Minibinder design against a putative Se/S carrier protein-like domain

The target was the putative Se/S carrier protein-like domain-containing protein from Eubacteriales.

Target sequence: MIYLSFYTTTHSMQGEAEAKKRGVNAALCPTPRRIGGSCSLSLRFDGPDAESAGRAFFDSMTVPCTLYRMEGEEPERLAHRDA

Starting binder sequence: MPDYELAALVEGYMRDPEKTKARVRRMLRENPDWEETMEELLRRLRRFGDEEMVEAVRAFREVARRLA

Co-folded model of the target and the binder:
């Protein structure tokens, strides 16, 4: 499972809107408990291209966010951007 | 109006009410159906279990009613 986490609810919802605009297979979801952070909502990327789509989406974002791969209950940080 | 624009006003107001008040007044004038948008936002936040934001939006609604 590929997740993109943000620090604010606004950024997470903006991310959802942008994903819909681009036709990216992503949806808002509750942030997994093992992914620490400030926001209870994250984008989950679905389908066979989830990791590459998540990476491309992360690269296009200008706000603080973190890209994770979740295998089972263990998060792996793939990329991170500070303020 | 998109619900993320309303969320931005709520979070901005919580962070700095005085800086955000003029933006809130303008949004209320330009979006007379803002309460419907707010109800939709609340429904989504409750479904996701984001209780902290639910309370923030509810508190913001009272402020918006006074400014309207």
């Amino acid at each position: 499972m590929i997740y993109l986490s943000f620090y604010t609810t606004t950024h997470s919802m903006q991310g959802e809107a942008e994903a819909k605009k681009r036709g990216v297979n992503a949806a808002l979801c509750p942030t997994p408990r093992r992914i620490g952070g400030s926001c209870s909502l994250s984008l989950r990327f679905d389908g066979p291209d989830a990791e590459s789509a998540g990476r491309a989406f992360f690269d296009s974002m200008t706000v603080p966010c973190t890209l994770y791969r979740m295998e089972g209950e263990e998060p792996e940080r793939l990329a991170h951007r500070d303020a | 109006m998109p619900d993320y624009e309303l969320a931005a006003l709520v979070e901005g107001y919580m962070r700095d009410p005085e800086k955000t008040k003029a933006r809130v007044r303008r949004m209320l004038r330009e979006n007379p159906d803002w309460e419907e948008t707010m109800e939709e936002l609340l429904r989504r936040l409750r479904r996701f279990g984001d209780e902290e934001m639910v309370e923030a939006v509810r508190a913001f609604r009272e402020v918006a009613r006074r400014l309207a």

All structures and binding effects described here were predicted by computation, and none was measured.

Variant 1. E62R was predicted to bind about as tightly as the starting design, which served as the first reference. Position 62, in the binder's fourth helix, made no lasting contact with the target as either glutamate or arginine, which probably explains why reversing its charge mattered so little. Elsewhere, a hydrogen bond from binder Asp50 to target Thr9 disappeared at no evident cost. The mutation was not kept.

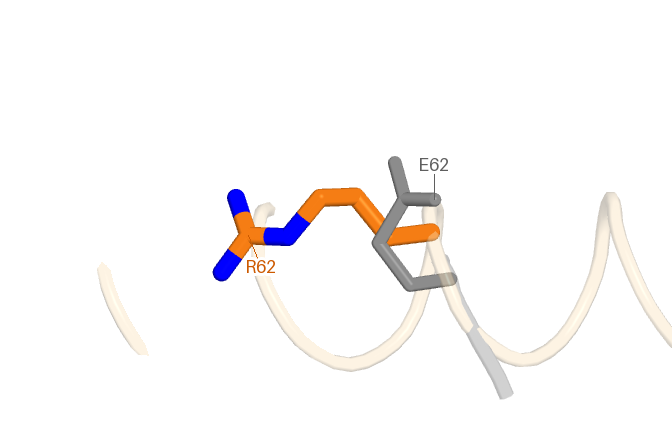
E62R in close-up, with the old side chain in gray, the new one in orange and no target residue (blue in these views) near enough to be drawn. In every panel, a dashed line is a polar contact in that particular model; the description keeps to bonds found in a majority of the models.

Variant 2. A8L/M53N was predicted to bind far more weakly than the reference and was discarded. Ala8, in the binder's first helix, had rested against target Thr10 and hydrogen-bonded to it through the backbone, while Met53 in the fourth helix had leaned on target Thr9. The variant could not be placed reliably on the target, so its new contacts were unknown. Leucine may have crowded Thr10, or the shorter, polar asparagine may have removed useful hydrophobic packing, but the two effects could not be separated.

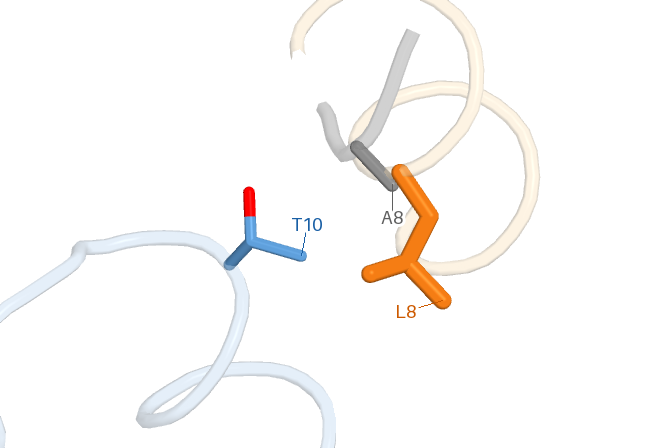
The binder's A8L mutation beside target Thr10.

Variant 3. With E11L/F48Y, the binder was predicted to bind much more weakly, and the reference stood. Binder Glu11, in the first helix, had lain against target Thr9 and hydrogen-bonded to the backbone of Thr9 and Thr10, as well as to the Thr10 side chain. Binder Phe48, in the third helix, had covered target Leu28, Pro30 and Leu41. No dependable binding mode emerged. Leucine cannot make the side-chain hydrogen bonds of glutamate, and tyrosine would bring a hydroxyl to a nonpolar patch, so either mutation could have been responsible.

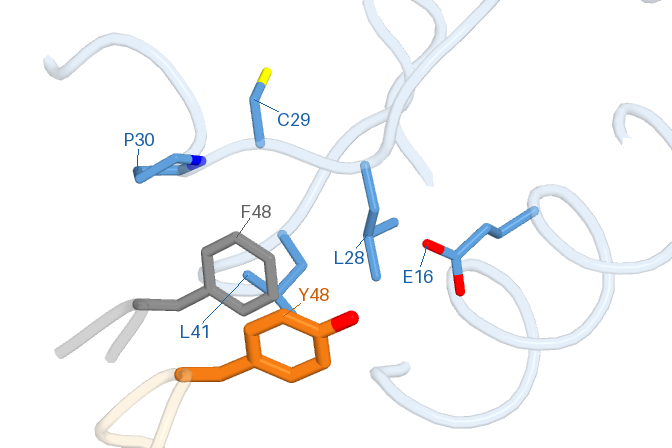
F48Y on the binder, shown with target Glu16, Leu28, Cys29, Pro30 and Leu41.

Variant 4. E11N/L45Y was also predicted to bind far more weakly and was set aside. Binder Leu45, in the third helix, had only grazed target Thr9 and Leu41, and the variant's position on the target was uncertain. Asparagine can form hydrogen bonds, but it is neutral and shorter than glutamate, so it may have failed to reach the backbone of target Thr9 and Thr10. A bulky tyrosine at the edge of the interface could also have contributed.

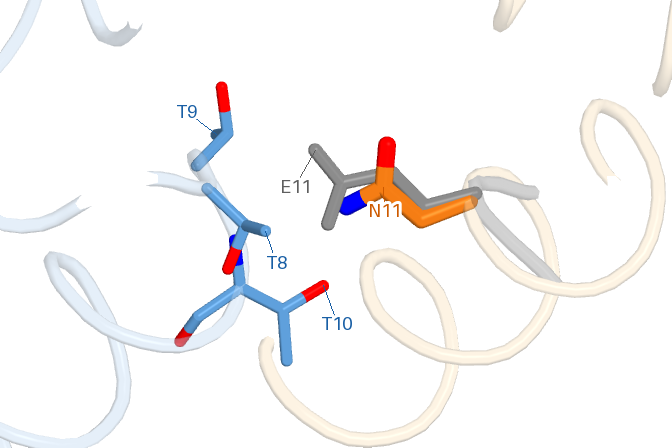
E11N near target Thr8, Thr9 and Thr10, with the variant superimposed on the reference pose.

Variant 5. For L45S/M53S, the prediction was much weaker binding, and neither mutation was retained. Binder Leu45 had made only glancing contact with the target, and Met53 had touched Thr9. The variant had no trustworthy docked structure. Replacing two hydrophobic side chains with small, polar serines may have stripped packing from around target Thr9 or loosened the binder's own third and fourth helices.

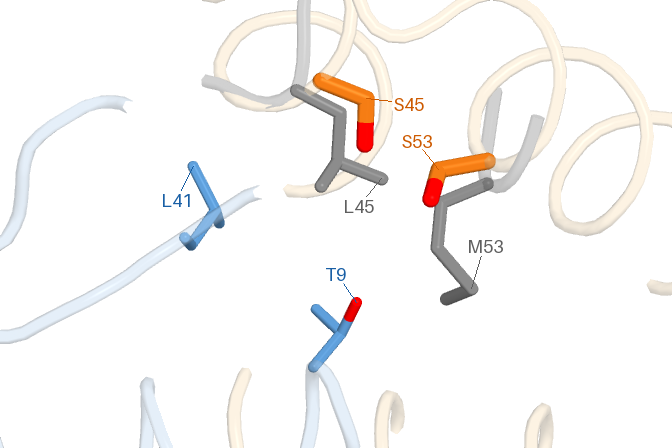
L45S/M53S with target Thr9 and Leu41, the variant overlaid on the reference pose.

Variant 6. T20S was predicted to bind about as well as the reference, which stayed in place. Neither threonine nor serine at this position in the binder's second helix engaged the target consistently. Removing a methyl group away from the interface was apparently tolerated.

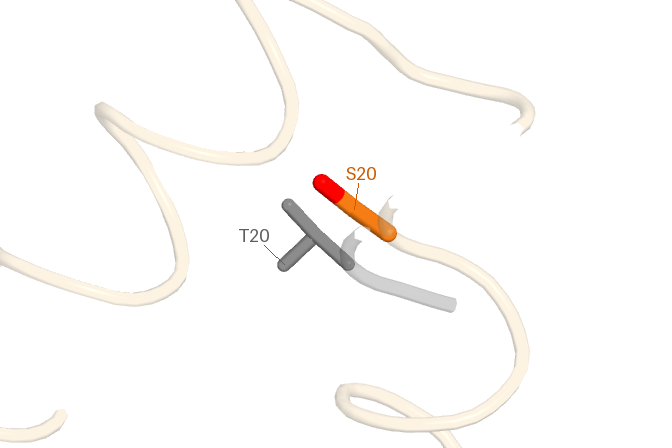
The binder's T20S mutation, with no target residue close enough to appear.

Variant 7. A22P/D50M was predicted to bind more tightly and became the reference. In the loop between the binder's third and fourth helices, Asp50 had hydrogen-bonded to target Thr9 and Ser40. Met50 instead lay against target Ser40 and Leu41, while binder Met53 lost its contact with Thr9. A flexible, nonpolar side chain plausibly suited the surface beside target Leu41. However, the gain could not be assigned to it: position 22, in the second helix, stayed clear of the target before and after, but proline there might have altered the binder's conformation.

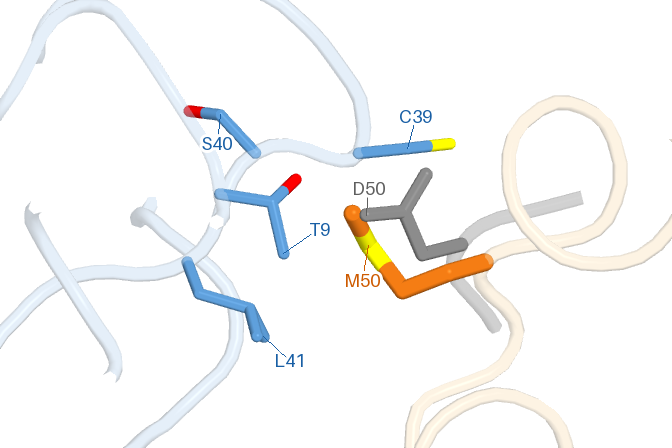
D50M on the binder, among target Thr9, Cys39, Ser40 and Leu41.

Variant 8. Y4E/E39R was predicted to bind far more weakly than the new reference and was dropped. Binder Tyr4, in the first helix, had spread across Met13, Gln14 and Ala17 on a target helix, whereas binder Glu39, in the third helix, had no persistent contact. The variant's placement was unreliable. Exchanging a broad aromatic ring for a charged group on this partly nonpolar face seemed the likelier cause, although E39R could not be excluded.

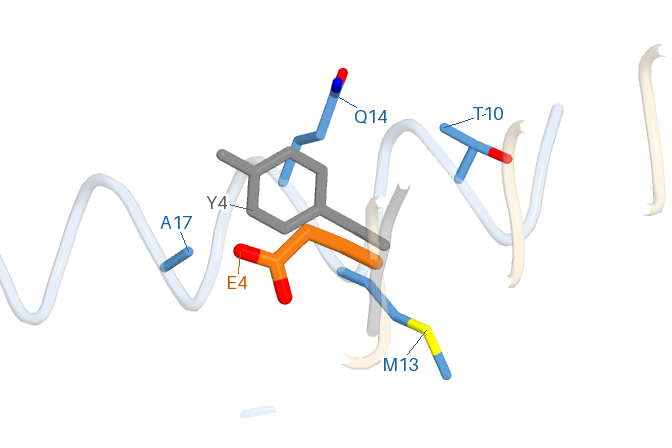
Y4E facing target Thr10, Met13, Gln14 and Ala17.

Variant 9. M50D/E62R left predicted binding essentially unchanged, so the reference kept Met50 and Glu62. Restoring aspartate traded the packing against target Ser40 and Leu41 for a hydrogen bond to Ser40, and binder Met53 returned to target Thr9. Arg62 again stayed off the target. The two arrangements around position 50 appeared roughly equivalent here, which cautioned against crediting methionine alone for the gain in variant 7.

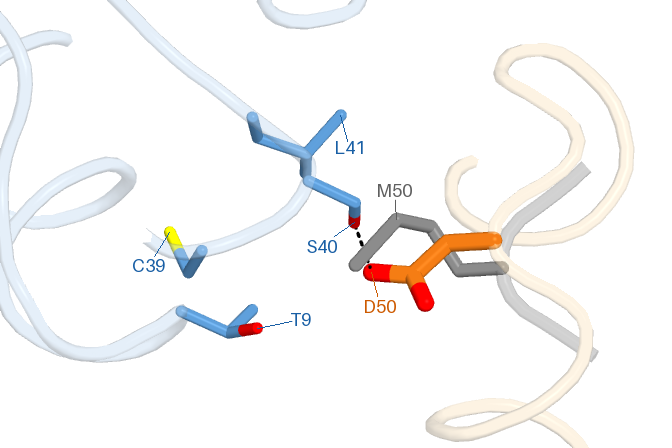
M50D shown with target Thr9, Cys39, Ser40 and Leu41.

Variant 10. On its own, E11R was predicted to bind much more weakly, and it was not adopted. The hydrogen bonds that binder Glu11 had made with target Thr9 and Thr10 gave way to a complex with no well-defined arrangement. These threonines lie at the start of a target helix, where exposed backbone NH groups typically favor a negatively charged acceptor. Arginine is a positively charged donor and probably could not fill that role. The loss of the carboxylate would also account for the results with leucine and asparagine.

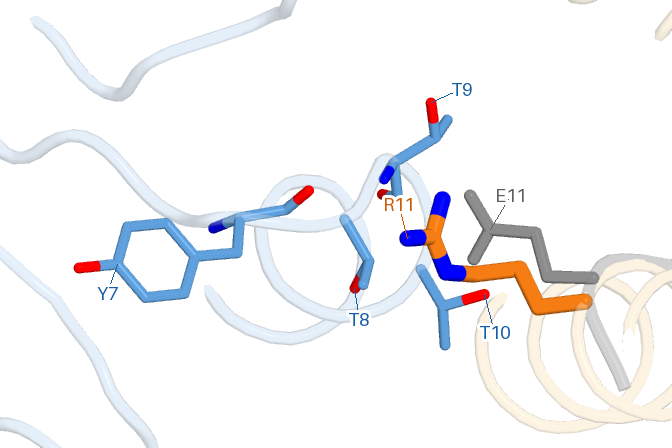
E11R near target Tyr7, Thr8, Thr9 and Thr10, with the variant placed on the reference pose.

Variant 11. D33G was predicted to bind more tightly and was carried forward as the reference, together with A22P/D50M. Position 33, in the loop between the binder's second and third helices, had no stable target contact with either residue. The contacts therefore did not explain the gain. Glycine permits backbone angles that other residues disfavor and may have eased the turn.

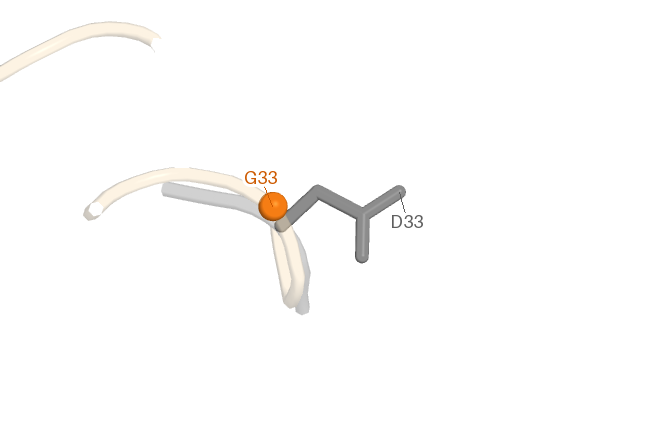
The binder's D33G mutation, with no target residue within drawing range.

Variant 12. The single mutation L41W was predicted to bind far more weakly and was rejected. The binder's Leu41, in its third helix, had nestled against target Met13, as had binder Asp3 and Tyr4. With tryptophan, no convincing orientation on the target was found. The large, rigid indole was probably too bulky for this space, suggesting that fit mattered as well as hydrophobicity.

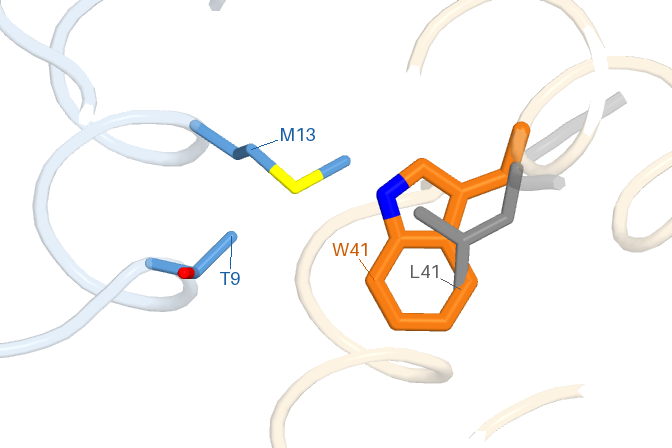
L41W on the binder, next to target Thr9 and Met13.

Variant 13. A8E/M50D was predicted to bind more weakly, and the reference was retained. Binder Glu8 preserved both the backbone hydrogen bond and the packing that alanine had made with target Thr10. Met50, which in this reference touched target Cys39, Ser40 and Leu41, gave way to an aspartate hydrogen-bonded to Ser40, and binder Met53 regained Thr9. Because M50D had been tolerated in variant 9, suspicion fell on placing a second carboxylate near binder Glu11. The background had changed, though, and the lost methionine packing might also have counted.

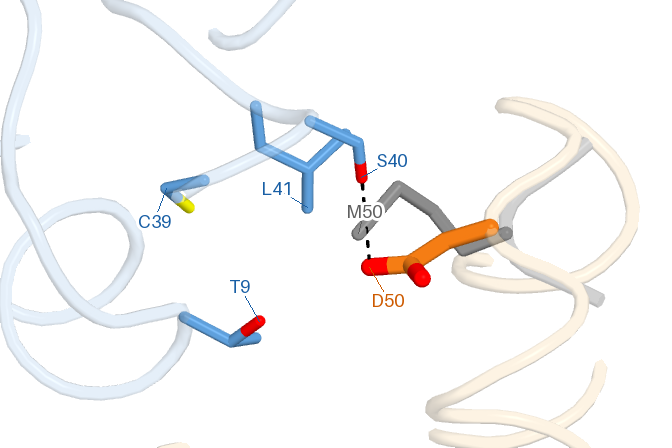
Binder position 50 in the M50D mutation, with target Thr9, Cys39, Ser40 and Leu41.

Variant 14. Y4E/F48Y was predicted to bind much more weakly and was not taken further. It altered both the ring lying over target Met13, Gln14 and Ala17 and the ring covering target Leu28, Pro30 and Leu41, and the resulting complex was too uncertain to interpret. Each mutation had already appeared in a poorly performing pair. That was consistent with both original rings being important, but neither mutation was tested alone.

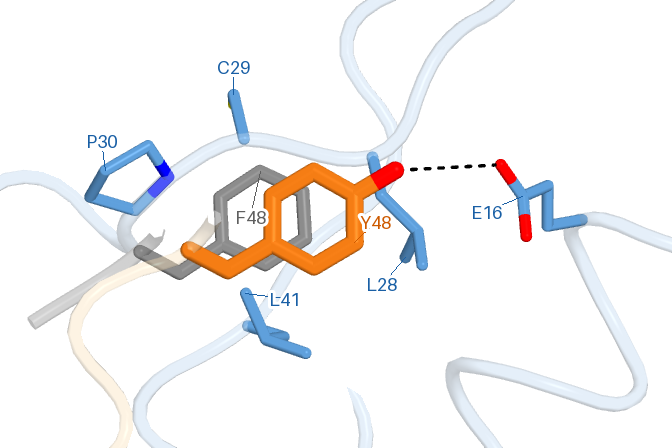
The binder's F48Y mutation opposite target Glu16, Leu28, Cys29, Pro30 and Leu41.

Variant 15. With E11A/L41V, the design was predicted to bind far more weakly, leaving the reference unchanged. No reliable complex was obtained. Alanine removed the carboxylate that had engaged target Thr9 and Thr10, which could have been enough given the other substitutions at position 11. Valine at binder position 41 might also have been too short to reach target Met13, but its separate effect was unknown.

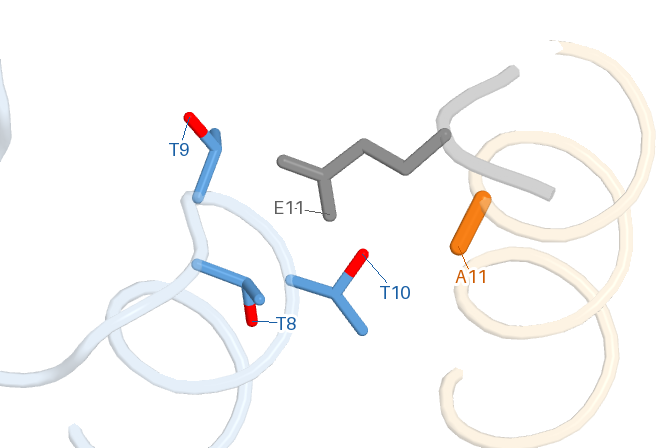
E11A beside target Thr8, Thr9 and Thr10, with the variant aligned to the reference pose.

Variant 16. R44L was predicted to bind much more weakly and was discarded. Binder Arg44, in the third helix, had formed a salt bridge with target Glu16. Leucine only brushed target Met13, Leu28 and Leu41, while binder Phe48 picked up a contact with Cys29. These nonpolar contacts apparently did not make up for leaving Glu16 without its positively charged partner.

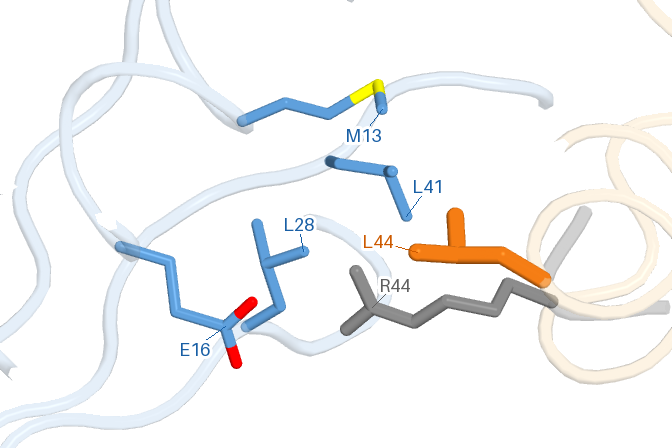
R44L surrounded by target Met13, Glu16, Leu28 and Leu41.

Variant 17. D3M/M38V was predicted to bind more tightly and became the reference. At position 3 in the binder's first helix, both aspartate and methionine touched target Met13, but methionine plausibly offered a better nonpolar match. Position 38, in the third helix, remained away from the target, and binder Met53 recovered its contact with target Thr9. Valine might have helped through the binder's internal packing, so the gain belonged to the pair.

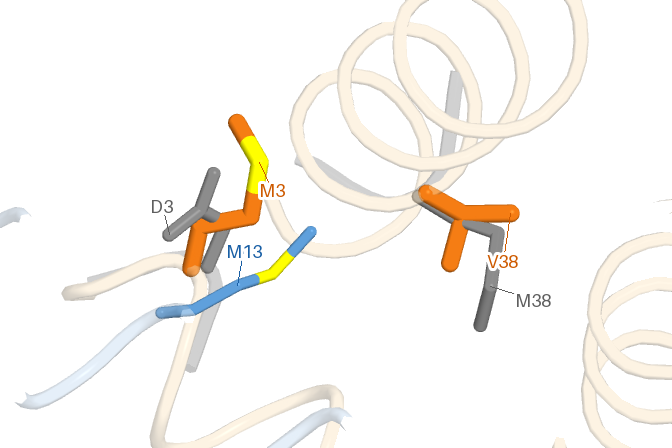
D3M/M38V on the binder, shown with target Met13.

The best design overall was variant 17, which carried D3M/A22P/D33G/M38V/D50M. It was predicted to bind far more tightly than the starting design, and its interface was modelled with confidence.

Final binder sequence: MPMYELAALVEGYMRDPEKTKPRVRRMLRENPGWEETVEELLRRLRRFGMEEMVEAVRAFREVARRLA

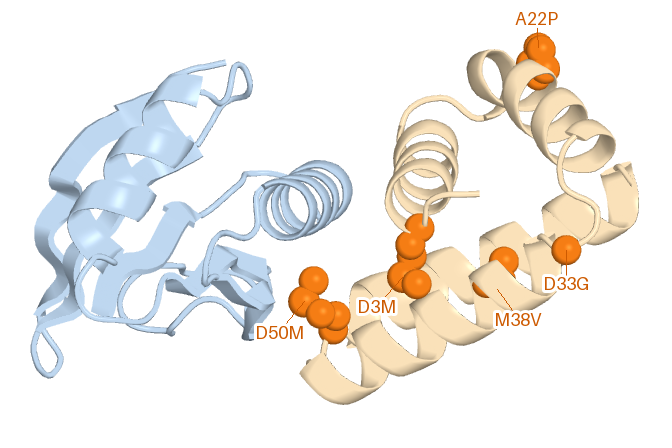
The whole final complex, with the target in pale blue, the binder in pale orange and the side chains that differ from the start as orange spheres.

Against this target, the predictions favored a binder with two polar anchors set among well-fitted nonpolar side chains. Binder Glu11 supplied a carboxylate to target Thr9 and Thr10, and binder Arg44 supplied a positive charge to target Glu16. Binder Leu41 provided a medium-sized hydrophobic partner for target Met13. Single mutations supported all three, with arginine at 11, leucine at 44 and tryptophan at 41 each predicted to weaken binding greatly.

Evidence from paired mutations favored keeping binder Tyr4 over target Met13, Gln14 and Ala17, and binder Phe48 over target Leu28, Pro30 and Leu41. It also favored a small Ala8, which with Ala7 hydrogen-bonded through the backbone to target Thr10, and hydrophobic Leu45 and Met53 near target Thr9. The best design had methionine at 3 against target Met13 and at 50 against target Cys39, Ser40 and Leu41, although neither was isolated as a benefit and aspartate at 50 was tolerated in one setting. Away from the interface, Gly33 was favored on its own, and Pro22 and Val38 only as members of pairs. The changes that the predictions most clearly discouraged were removing either charged anchor and adding bulk at binder position 41, followed, less certainly, by making the nonpolar contact positions more polar.